# Mutating a nanobody against homocysteine S-methyltransferase

The target, homocysteine S-methyltransferase (possibly a single domain): MTKVTILDGGMGRELKRIGAPFSQPLWSAQALIESPKHVAQAHLGFIEAGAEIITVNSYACVPFHLGEELYAEQGAQLAEKAAKIARDTVTESQKEVLVAGSIPPAFGSYRPDLFEAQKALEISDTLFKAQEPHVDIWLAETVASIAEAKVITQVLSKTDKPSYISYTLIDEVDEPARLRSGELVTDAVAQLLKTNASGIFFNCSIPEVVEQAIKDVNQVLEKAGKTLTIGVFANSFTPIKSGHQPMTPSKSYATSLLWNI

The starting nanobody: EVQLVESGGGVVQPGRSLRLSCAASGFTFDNSRMSWVRQAPGKGLEWIGDIFYDGHTNYNPSLKSLVTISRDDSTNTLYLQMNSLRAEDTAIYYCAKLDIDDPRGERLWGKGTLVTVSS

Backbone model:
């Protein structure tokens, strides 16, 4: 009797699709600043498509994306604004949808080499405080190392709302599965079991590697006699063909995410 | 339309070096994160590494001493230098474009180029 919970899709892609302001260097934060109604429209679009969880549009609210000056001036306020927009959209929809707060990698996606624990703690705490009054659950996405997860889970220990840590993996299908940092998934799970986190997810990784990672998680959980919610965000692979005639219909849009134990 | 075209594959003897190229078009290359992956016959995908728009690289730890990824933004070209090739390096090599600001973003891949290391 496992219930499948459907998360929202990619905010950046949806903002672009509906004509929102969306350009470098701000990406998804540009719409938040210049056209917050498009952010709400994107959230509503996901809800209408059947999402049971929508994610606050705060992924770009870090110095890496905003720049140091804009982050110092408005980072917390932008994160709070994003959280309020998501909450208001759910309320207005009158649907039973959870709002997930977002804790992004403090130094940008896939860059565990740039990680510095003290500043990461400060950034993550700022985003936590800005969003916390407006969210039902917490989601940290694209976590590339155990050191990043430790900082995030330390910040999230301040709430009893459920939290989920989504790791990104090396795209290598052979055993064992590894985080982008090269650390083992089994070590990441063991560390996560020492925290108040409710679940473990995987995003920005190919489906075959995610399958191996789930096996590795279950190994640790069984040995420890513990449970965690397991969720997935699987990247689509679409080979680019010359001649403009795909062999199969493209599924280039984000796939709804499934979780179960 | 995004296009990624790998080249430079072929048959090579063990111990030799090989450089693969990926010609990119249809997006802003100098602001992109690019990656190399490979698939050996009968095996799953293996990530080789990636390179950011600022030239910073990350590598699969098992391959780090054997490969170098570089980019030339003036020609929109991604490179993979492989050294001391072994039979186990026989694979189809793909380049990929990755999003950096969307945790649910899609990877776009080229058609691949076959490298056969034959003794």
């Amino acid at each position: 009797m496992t219930k499948v919970t459907i998360l929202d899709g990619g905010m950046g892609r949806e903002l672009k699709r509906i004509g929102a302001p969306f350009s470098q260097p701000l990406w998804s934060a540009q719409a938040l600043i210049e056209s917050p109604k498009h952010v709400a429209q994107a959230h509503l679009g996901f809800i209408e498509a059947g999402a049971e969880i929508i994610t606050v549009n705060s992924y770009a609210c870090v110095p890496f994306h905003l720049g140091e000056e804009l982050y110092a001036e408005q980072g917390a306020q932008l994160a709070e604004k994003a959280a309020k927009i998501a909450r208001d959209t759910v309320t207005e929809s009158q649907k039973e949808v959870l709002v997930a707060g977002s804790i992004p990698p403090a130094f940008g996606s896939y860059r565990p080499d740039l990680f510095e624990a003290q500043k990461a703690l400060e950034i993550s705490d700022t985003l936590f405080k800005a969003q916390e009054p407006h969210v039902d659950i917490w989601l940290a996405e694209t976590v590339a190392s155990i050191a990043e997860a430790k900082v995030i889970t330390q910040v999230l220990s301040k709430t009893d709302k459920p939290s989920y840590i989504s790791y990104t993996l090396i795209d290598e299908v052979d055993e064992p599965a590894r985080l982008r940092s090269g650390e083992l998934v089994t070590d990441a799970v063991a560390q996560l079991l020492k925290t108040n986190a409710s679940g473990i997810f995987f995003n920005c990784s190919i489906p075959e590697v995610v399958e191996q990672a789930i096996k590795d998680v279950n190994q640790v959980l069984e040995k420890a006699g513990k449970t965690l919610t397991i969720g997935v965000f699987a990247n689509s692979f679409t080979p680019i063909k010359s001649g403009h005639q795909p062999m199969t219909p493209s599924k280039s849009y984000a796939t709804s995410l499934l979780w179960n134990i | 339309e995004v296009q990624l075209v790998e080249s430079g594959g072929g048959v090579v003897q063990p111990g030799r070096s090989l450089r693969l190229s990926c010609a990119a078009s249809g997006f802003t290359f100098d602001n992109s994160r690019m990656s190399w992956v490979r698939q050996a016959p009968g095996k799953g995908l293996e990530w080789i590494g990636d390179i950011f728009y600022d030239g910073h690289t990350n590598y699969n730890p098992s391959l780090k001493s054997l490969v170098t990824i570089s980019r030339d933004d003036s020609t929109n070209t991604l490179y993979l230098q492989m050294n001391s090739l072994r039979a186990e390096d026989t694979a189809i090599y793909y380049c990929a474009k990755l999003d950096i600001d969307d945790p649910r973003g899609e990877r776009l891949w080229g058609k691949g180029t076959l490298v056969t290391v034959s003794s």

The site consists mostly of loops. The nanobody's CDR3 reaches toward the target's acidic Asp8 and Glu141, passing Trp27 and Tyr59. CDR1 and CDR2 meet a surface around target Tyr110, Arg111 and Arg180, while the framework lies along target residues 170–174. Numbering is sequential along each chain, without an antibody scheme.

Every structure and binding outcome here is predicted rather than measured. Each trial mutates the parent, meaning the best design so far.

## Trial 1: F52W + D101V

This pair is expected to hurt. In the parent, Phe52 rests against target Tyr110 and Arg111, and Asp101 against target Trp27. The mutant cannot be placed reliably, so its contacts offer no explanation.

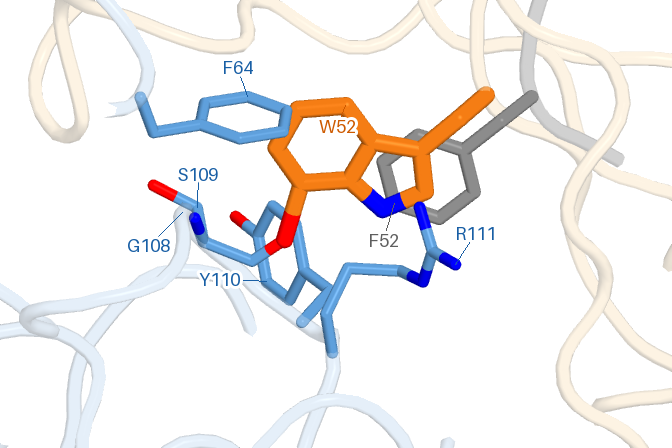
F52W near target Tyr110 and Arg111, with the old side chain gray, the new one orange and target residues blue. These views use one predicted model apiece and draw its polar contacts as dashes; only those that persist from model to model count as bonds in the text.

## Trial 2: R33Y + G105A

The double mutant is expected to be a much stronger binder and becomes the parent. In CDR1, Tyr33 keeps the packing against target Tyr110 but no longer holds a positive charge near target Arg180. CDR3 position 105 only grazes target Asn235 either way. Relief of repulsion is a plausible cause, though neither mutation is tested alone.

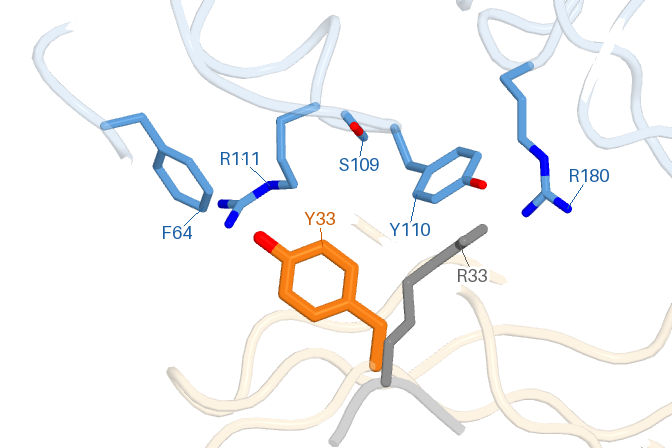
R33Y beside target Tyr110 and Arg180.

## Trial 3: L98F + P103G

These CDR3 mutations underperform in silico. Phe98 meets target Tyr110 as leucine does. Gly103 keeps the backbone hydrogen bond to target Asn203 but loses proline's packing on target Tyr59 and Glu141. Glycine may also loosen the loop.

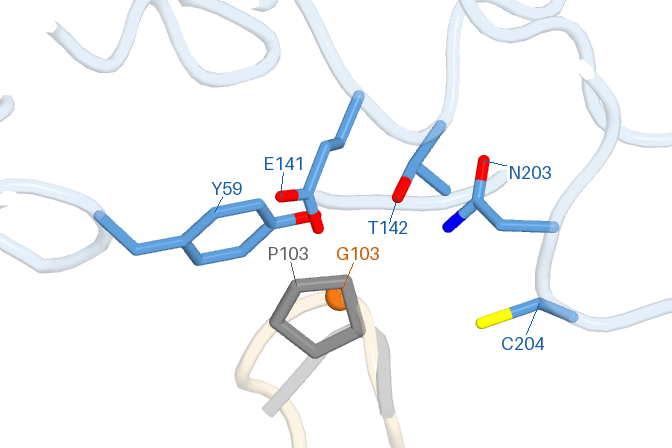
P103G among target Tyr59, Glu141 and Asn203.

## Trial 4: Y53E + D99E + D102N + R104Y

The predicted effect is negative. Tyr104 hydrogen-bonds to target Asp8 but cannot replace arginine's salt bridges to that residue and Glu141. Asn102 lets go of the target backbone at Met11–Arg13, and CDR2's Glu53 only brushes target Phe64. A new salt bridge from Glu99 to target Arg13 apparently cannot compensate.

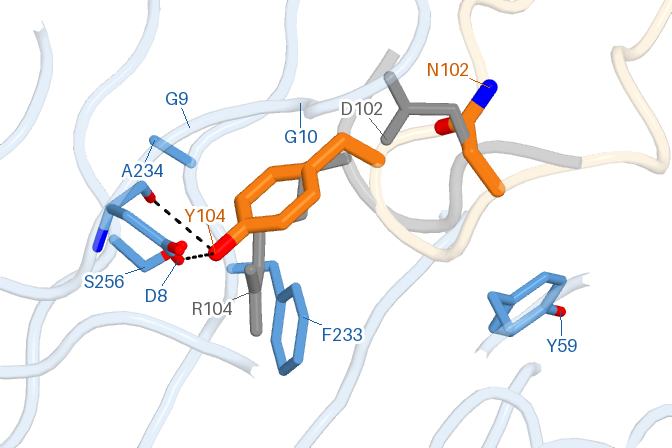
R104Y and D102N with target Asp8, Gly10 and Phe233.

## Trial 5: D30G + D50T + D101T + R107Y

This variant is expected to be a much weaker binder. Two salt bridges disappear: CDR2's Asp50 to target Arg180, and CDR3's Arg107 to target Asp171. Tyr107 turns instead to target Ser236 and Phe237. Thr101 stays on target Trp27 and binder position 30 has little contact to lose, making the charge pairs the likeliest cause.

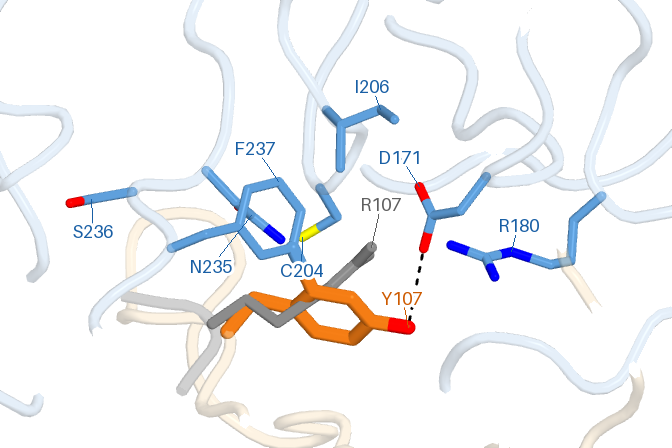
R107Y near target Asp171, Ser236 and Phe237.

## Trial 6: L98Y + D102N

Together, these are expected to hurt. Tyr98 adds a hydrogen bond to target Asp171, but Asn102 loses those to the target's Met11–Arg13 backbone. Aspartate's charged carboxylate probably suits that run of backbone groups better than a neutral amide does.

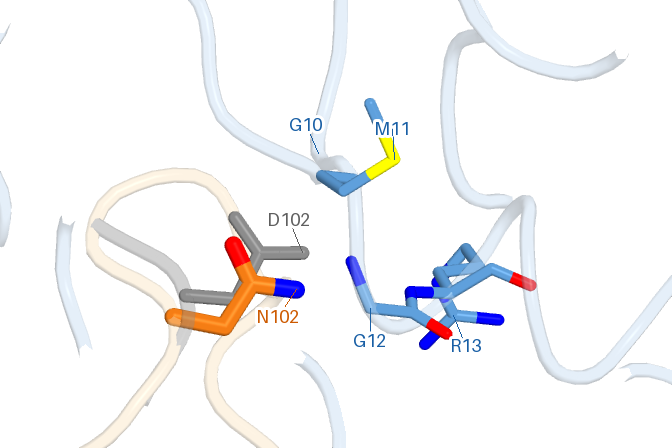
D102N beside target Gly10 through Arg13.

## Trial 7: T28I + Y33M + D101N + R107Q

The combination underperforms in silico. Asn101 gains hydrogen bonds to target Trp27 and His65, and Met33 stays against target Tyr110. However, Gln107 gives up the salt bridge to target Asp171, and CDR1's Ile28 scarcely reaches target Gln24. Those losses may outweigh the gains.

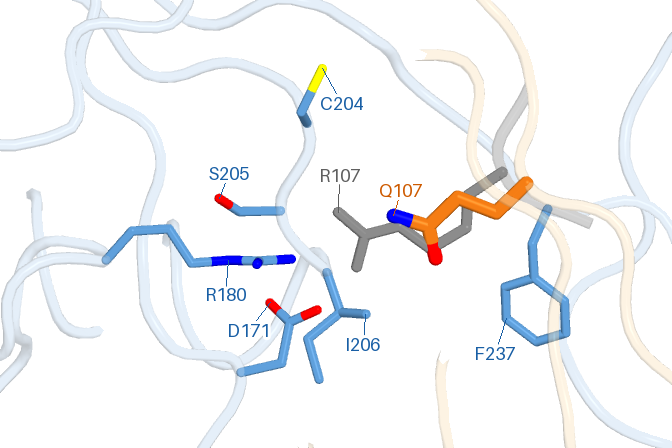
R107Q with target Asp171 and Phe237.

## Trial 8: L98W + R104Q + R107P + L108R

The predicted effect is strongly negative. Replacing both CDR3 arginines removes their salt bridges to target Asp8, Glu141 and Asp171, and the binder shifts. Trp98 moves from target Tyr110 to Gln24 and Trp27. The new Arg108 finds no lasting partner, suggesting that placement of charge matters.

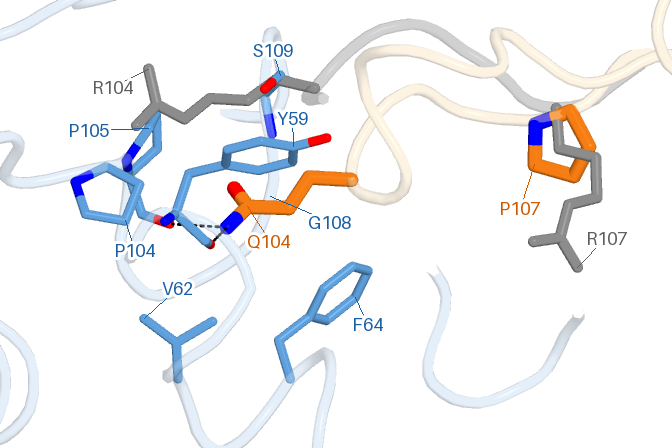
R104Q and R107P near target Tyr59 and Ser109, with the old binder laid onto the new pose.

## Trial 9: Y53M + P103W

This mutant is expected to be a weaker binder. Trp103 still lies against target Tyr59 and Glu141, even hydrogen-bonding to the latter, but the backbone bond to target Asn203 is gone. Met53 loses most of tyrosine's contact with target Phe64. Either loss could be responsible.

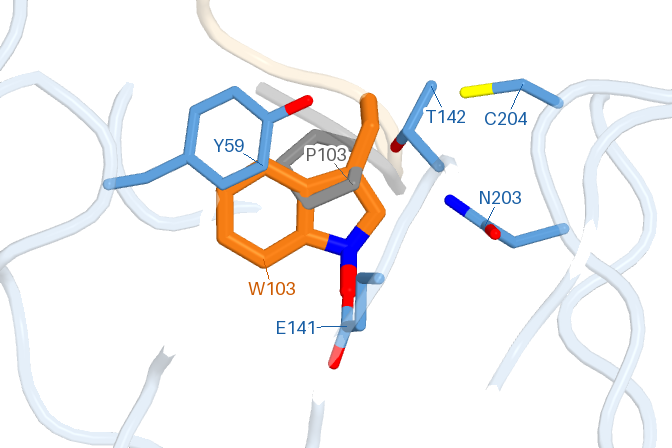
P103W among target Tyr59, Glu141 and Asn203.

## Trial 10: T28Y + N31T + D102Q + A105L

In silico, this set underperforms. Both CDR1 replacements keep contact with target Gln24, and Leu105 reaches target Arg13. Gln102 touches target Met11 and Gly12 without aspartate's hydrogen bonds, again hinting that a short acid fits better there.

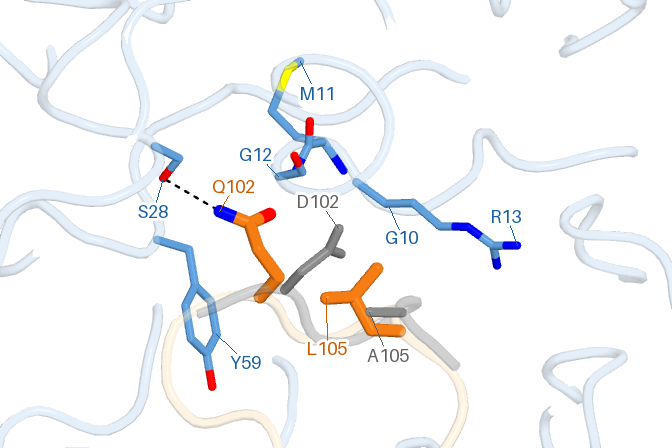
D102Q and A105L beside target Met11, Gly12 and Arg13.

## Trial 11: Y53F + D102M + P103Y + R107H

These mutations are expected to hurt badly. The binder shifts, and Phe53 leaves target Phe64. Met102, Tyr103 and His107 lose the parent's polar links to the target's Met11–Arg13 backbone, Asn203 and Asp171, respectively. CDR3 probably sheds too many anchors at once.

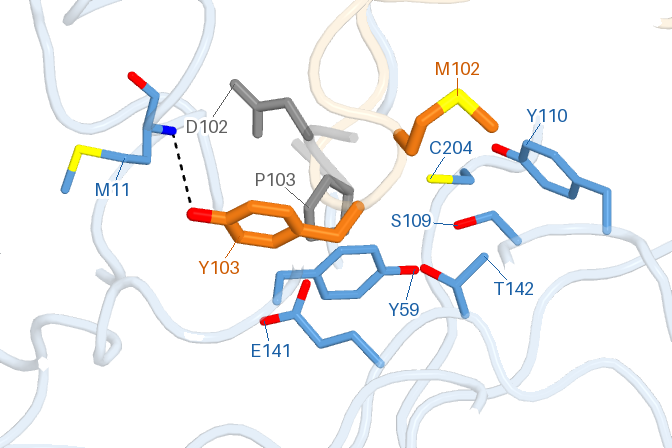
P103Y and D102M with target Met11, Tyr59 and Glu141.

## Trial 12: L98I + D101E

The predicted effect is neutral, and the parent stays. Ile98 remains on target Tyr110, while the longer Glu101 keeps target Trp27 and reaches His65 and Ser28. Backbone hydrogen bonds lost elsewhere, to target Tyr110 and Asp174, may cancel that gain.

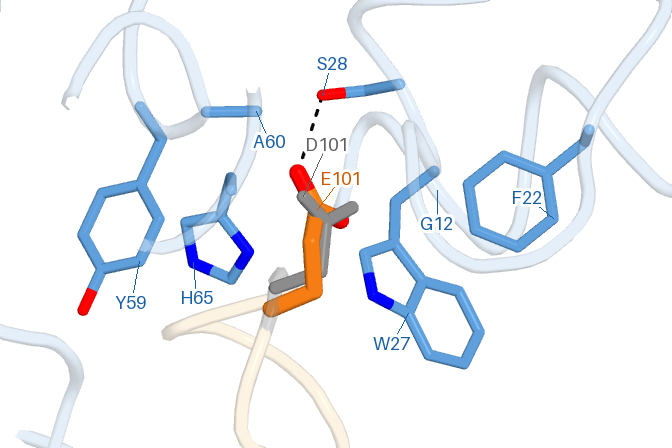
D101E near target Trp27, Ser28 and His65.

## Trial 13: N31D + Y33M + L98H + D101L

This variant outperforms in silico and becomes the parent. Leu101 lies against target Trp27 and His65, rings that plausibly suit a nonpolar neighbor. Met33 spans target Tyr110 and Arg180, Asp31 trades target Gln24 for Trp27, and His98 stays on target Tyr110. No single mutation can take the credit, and Y33M also appears in the underperforming trial 7.

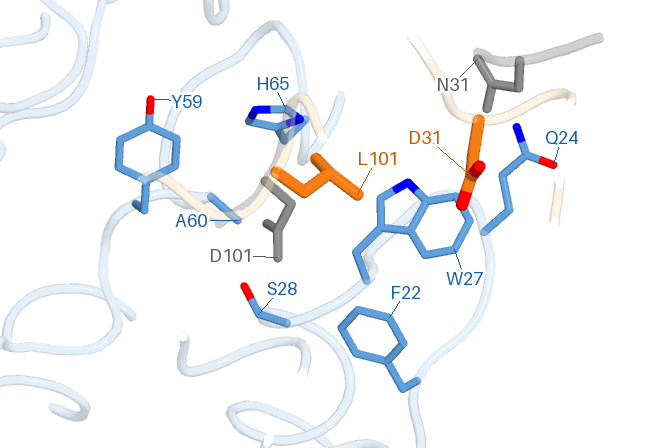
D101L and N31D with target Gln24, Trp27 and His65.

## Trial 14: D30F + D31R + D102N + R104Y

Against the new parent, the predicted effect is strongly negative. Tyr104 hydrogen-bonds to target Glu141, but arginine's salt bridges vanish and the binder moves. Asn102 leaves target Gly10 for Trp27, and neither CDR1 replacement holds a contact. As in trial 4, leaving the target's acids without a countercharge is probably costly.

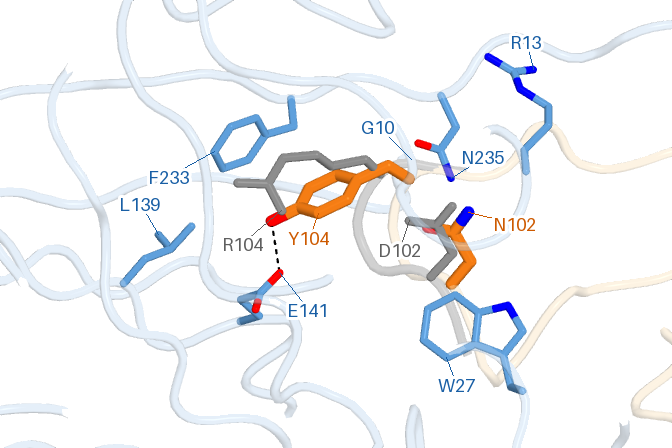
R104Y and D102N with target Trp27, Glu141 and Phe233.

## Trial 15: M33Q + A105Q

This pair is expected to give a much weaker binder. Gln33 keeps target Tyr110 but loses Arg180, Gln105 presses on target Arg13, and the pose changes. Added polarity at binder position 33 or bulk at 105 could be to blame, but the contacts do not clearly explain so large a drop.

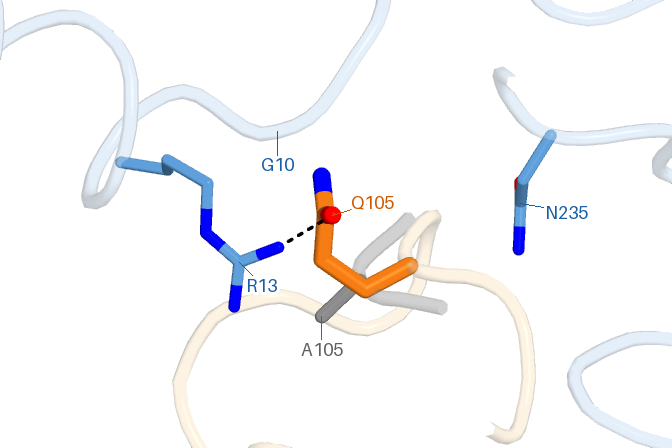
A105Q beside target Gly10, Arg13 and Asn235.

## Trial 16: D31M + P103G

The mutant underperforms sharply in silico. Met31 keeps target Trp27 and adds Gln24, whereas Gly103 again loses the packing on target Tyr59 and Glu141. Together with trial 3, this points toward the missing proline ring, although neither trial isolates it.

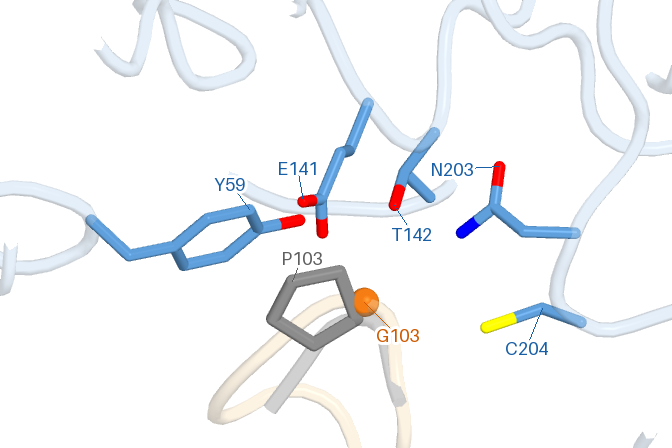
P103G near target Tyr59, Glu141 and Asn203.

## Trial 17: D30Q + F52E + I100R + R104A

These changes are expected to hurt severely. No reliable complex emerges, so only the parent offers clues. Ala104 cannot form salt bridges to target Asp8 and Glu141, and charged residues replace the binder's Phe52 and Ile100, both nonpolar partners of target Tyr110.

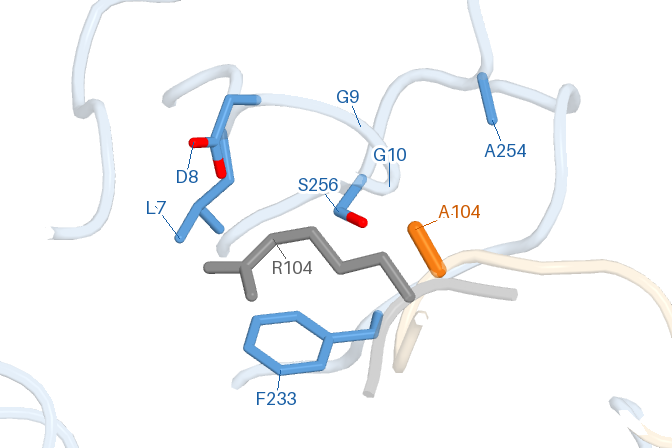
R104A with target Asp8, Gly9, Gly10 and Phe233.

## The final design

The best design comes from trial 13. It carries N31D + R33M + L98H + D101L + G105A relative to the start and is expected to be a much stronger binder.

Its sequence: EVQLVESGGGVVQPGRSLRLSCAASGFTFDDSMMSWVRQAPGKGLEWIGDIFYDGHTNYNPSLKSLVTISRDDSTNTLYLQMNSLRAEDTAIYYCAKHDILDPRAERLWGKGTLVTVSS

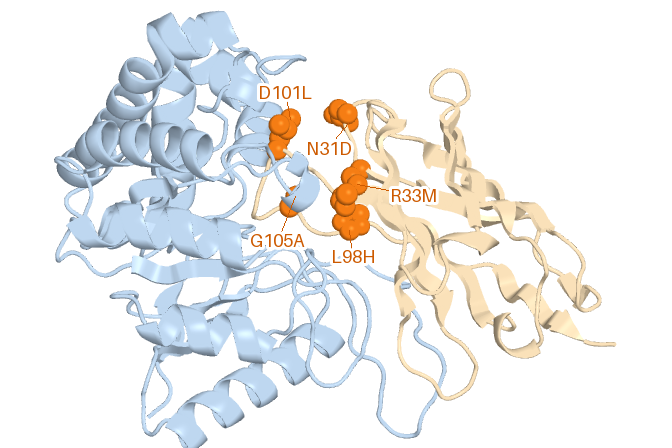
The final complex, with the target pale blue, the binder pale orange and side chains that differ from the start as orange spheres.

## What this target wants

The predictions favor a CDR3 anchored by charge: Arg104 against target Asp8 and Glu141, and Arg107 against target Asp171. They also favor Pro103 on target Tyr59 and Glu141, and a short, acidic Asp102 by target Gly10. Every variant replacing one of these four underperforms in silico, though always alongside other mutations.

Around that core, the best design keeps Asp50 paired with target Arg180, and aromatic Phe52 and Tyr53 against target Tyr110 and Phe64. The predicted gains come with an uncharged, largely hydrophobic residue at binder position 33 and with leucine at 101, facing target Trp27 and His65. Binder position 98 appears to accept leucine, isoleucine or histidine.

The predictions argue against a positive residue at binder position 33, bulk at 105, and trading the salt bridges for extra packing or neutral hydrogen bonds.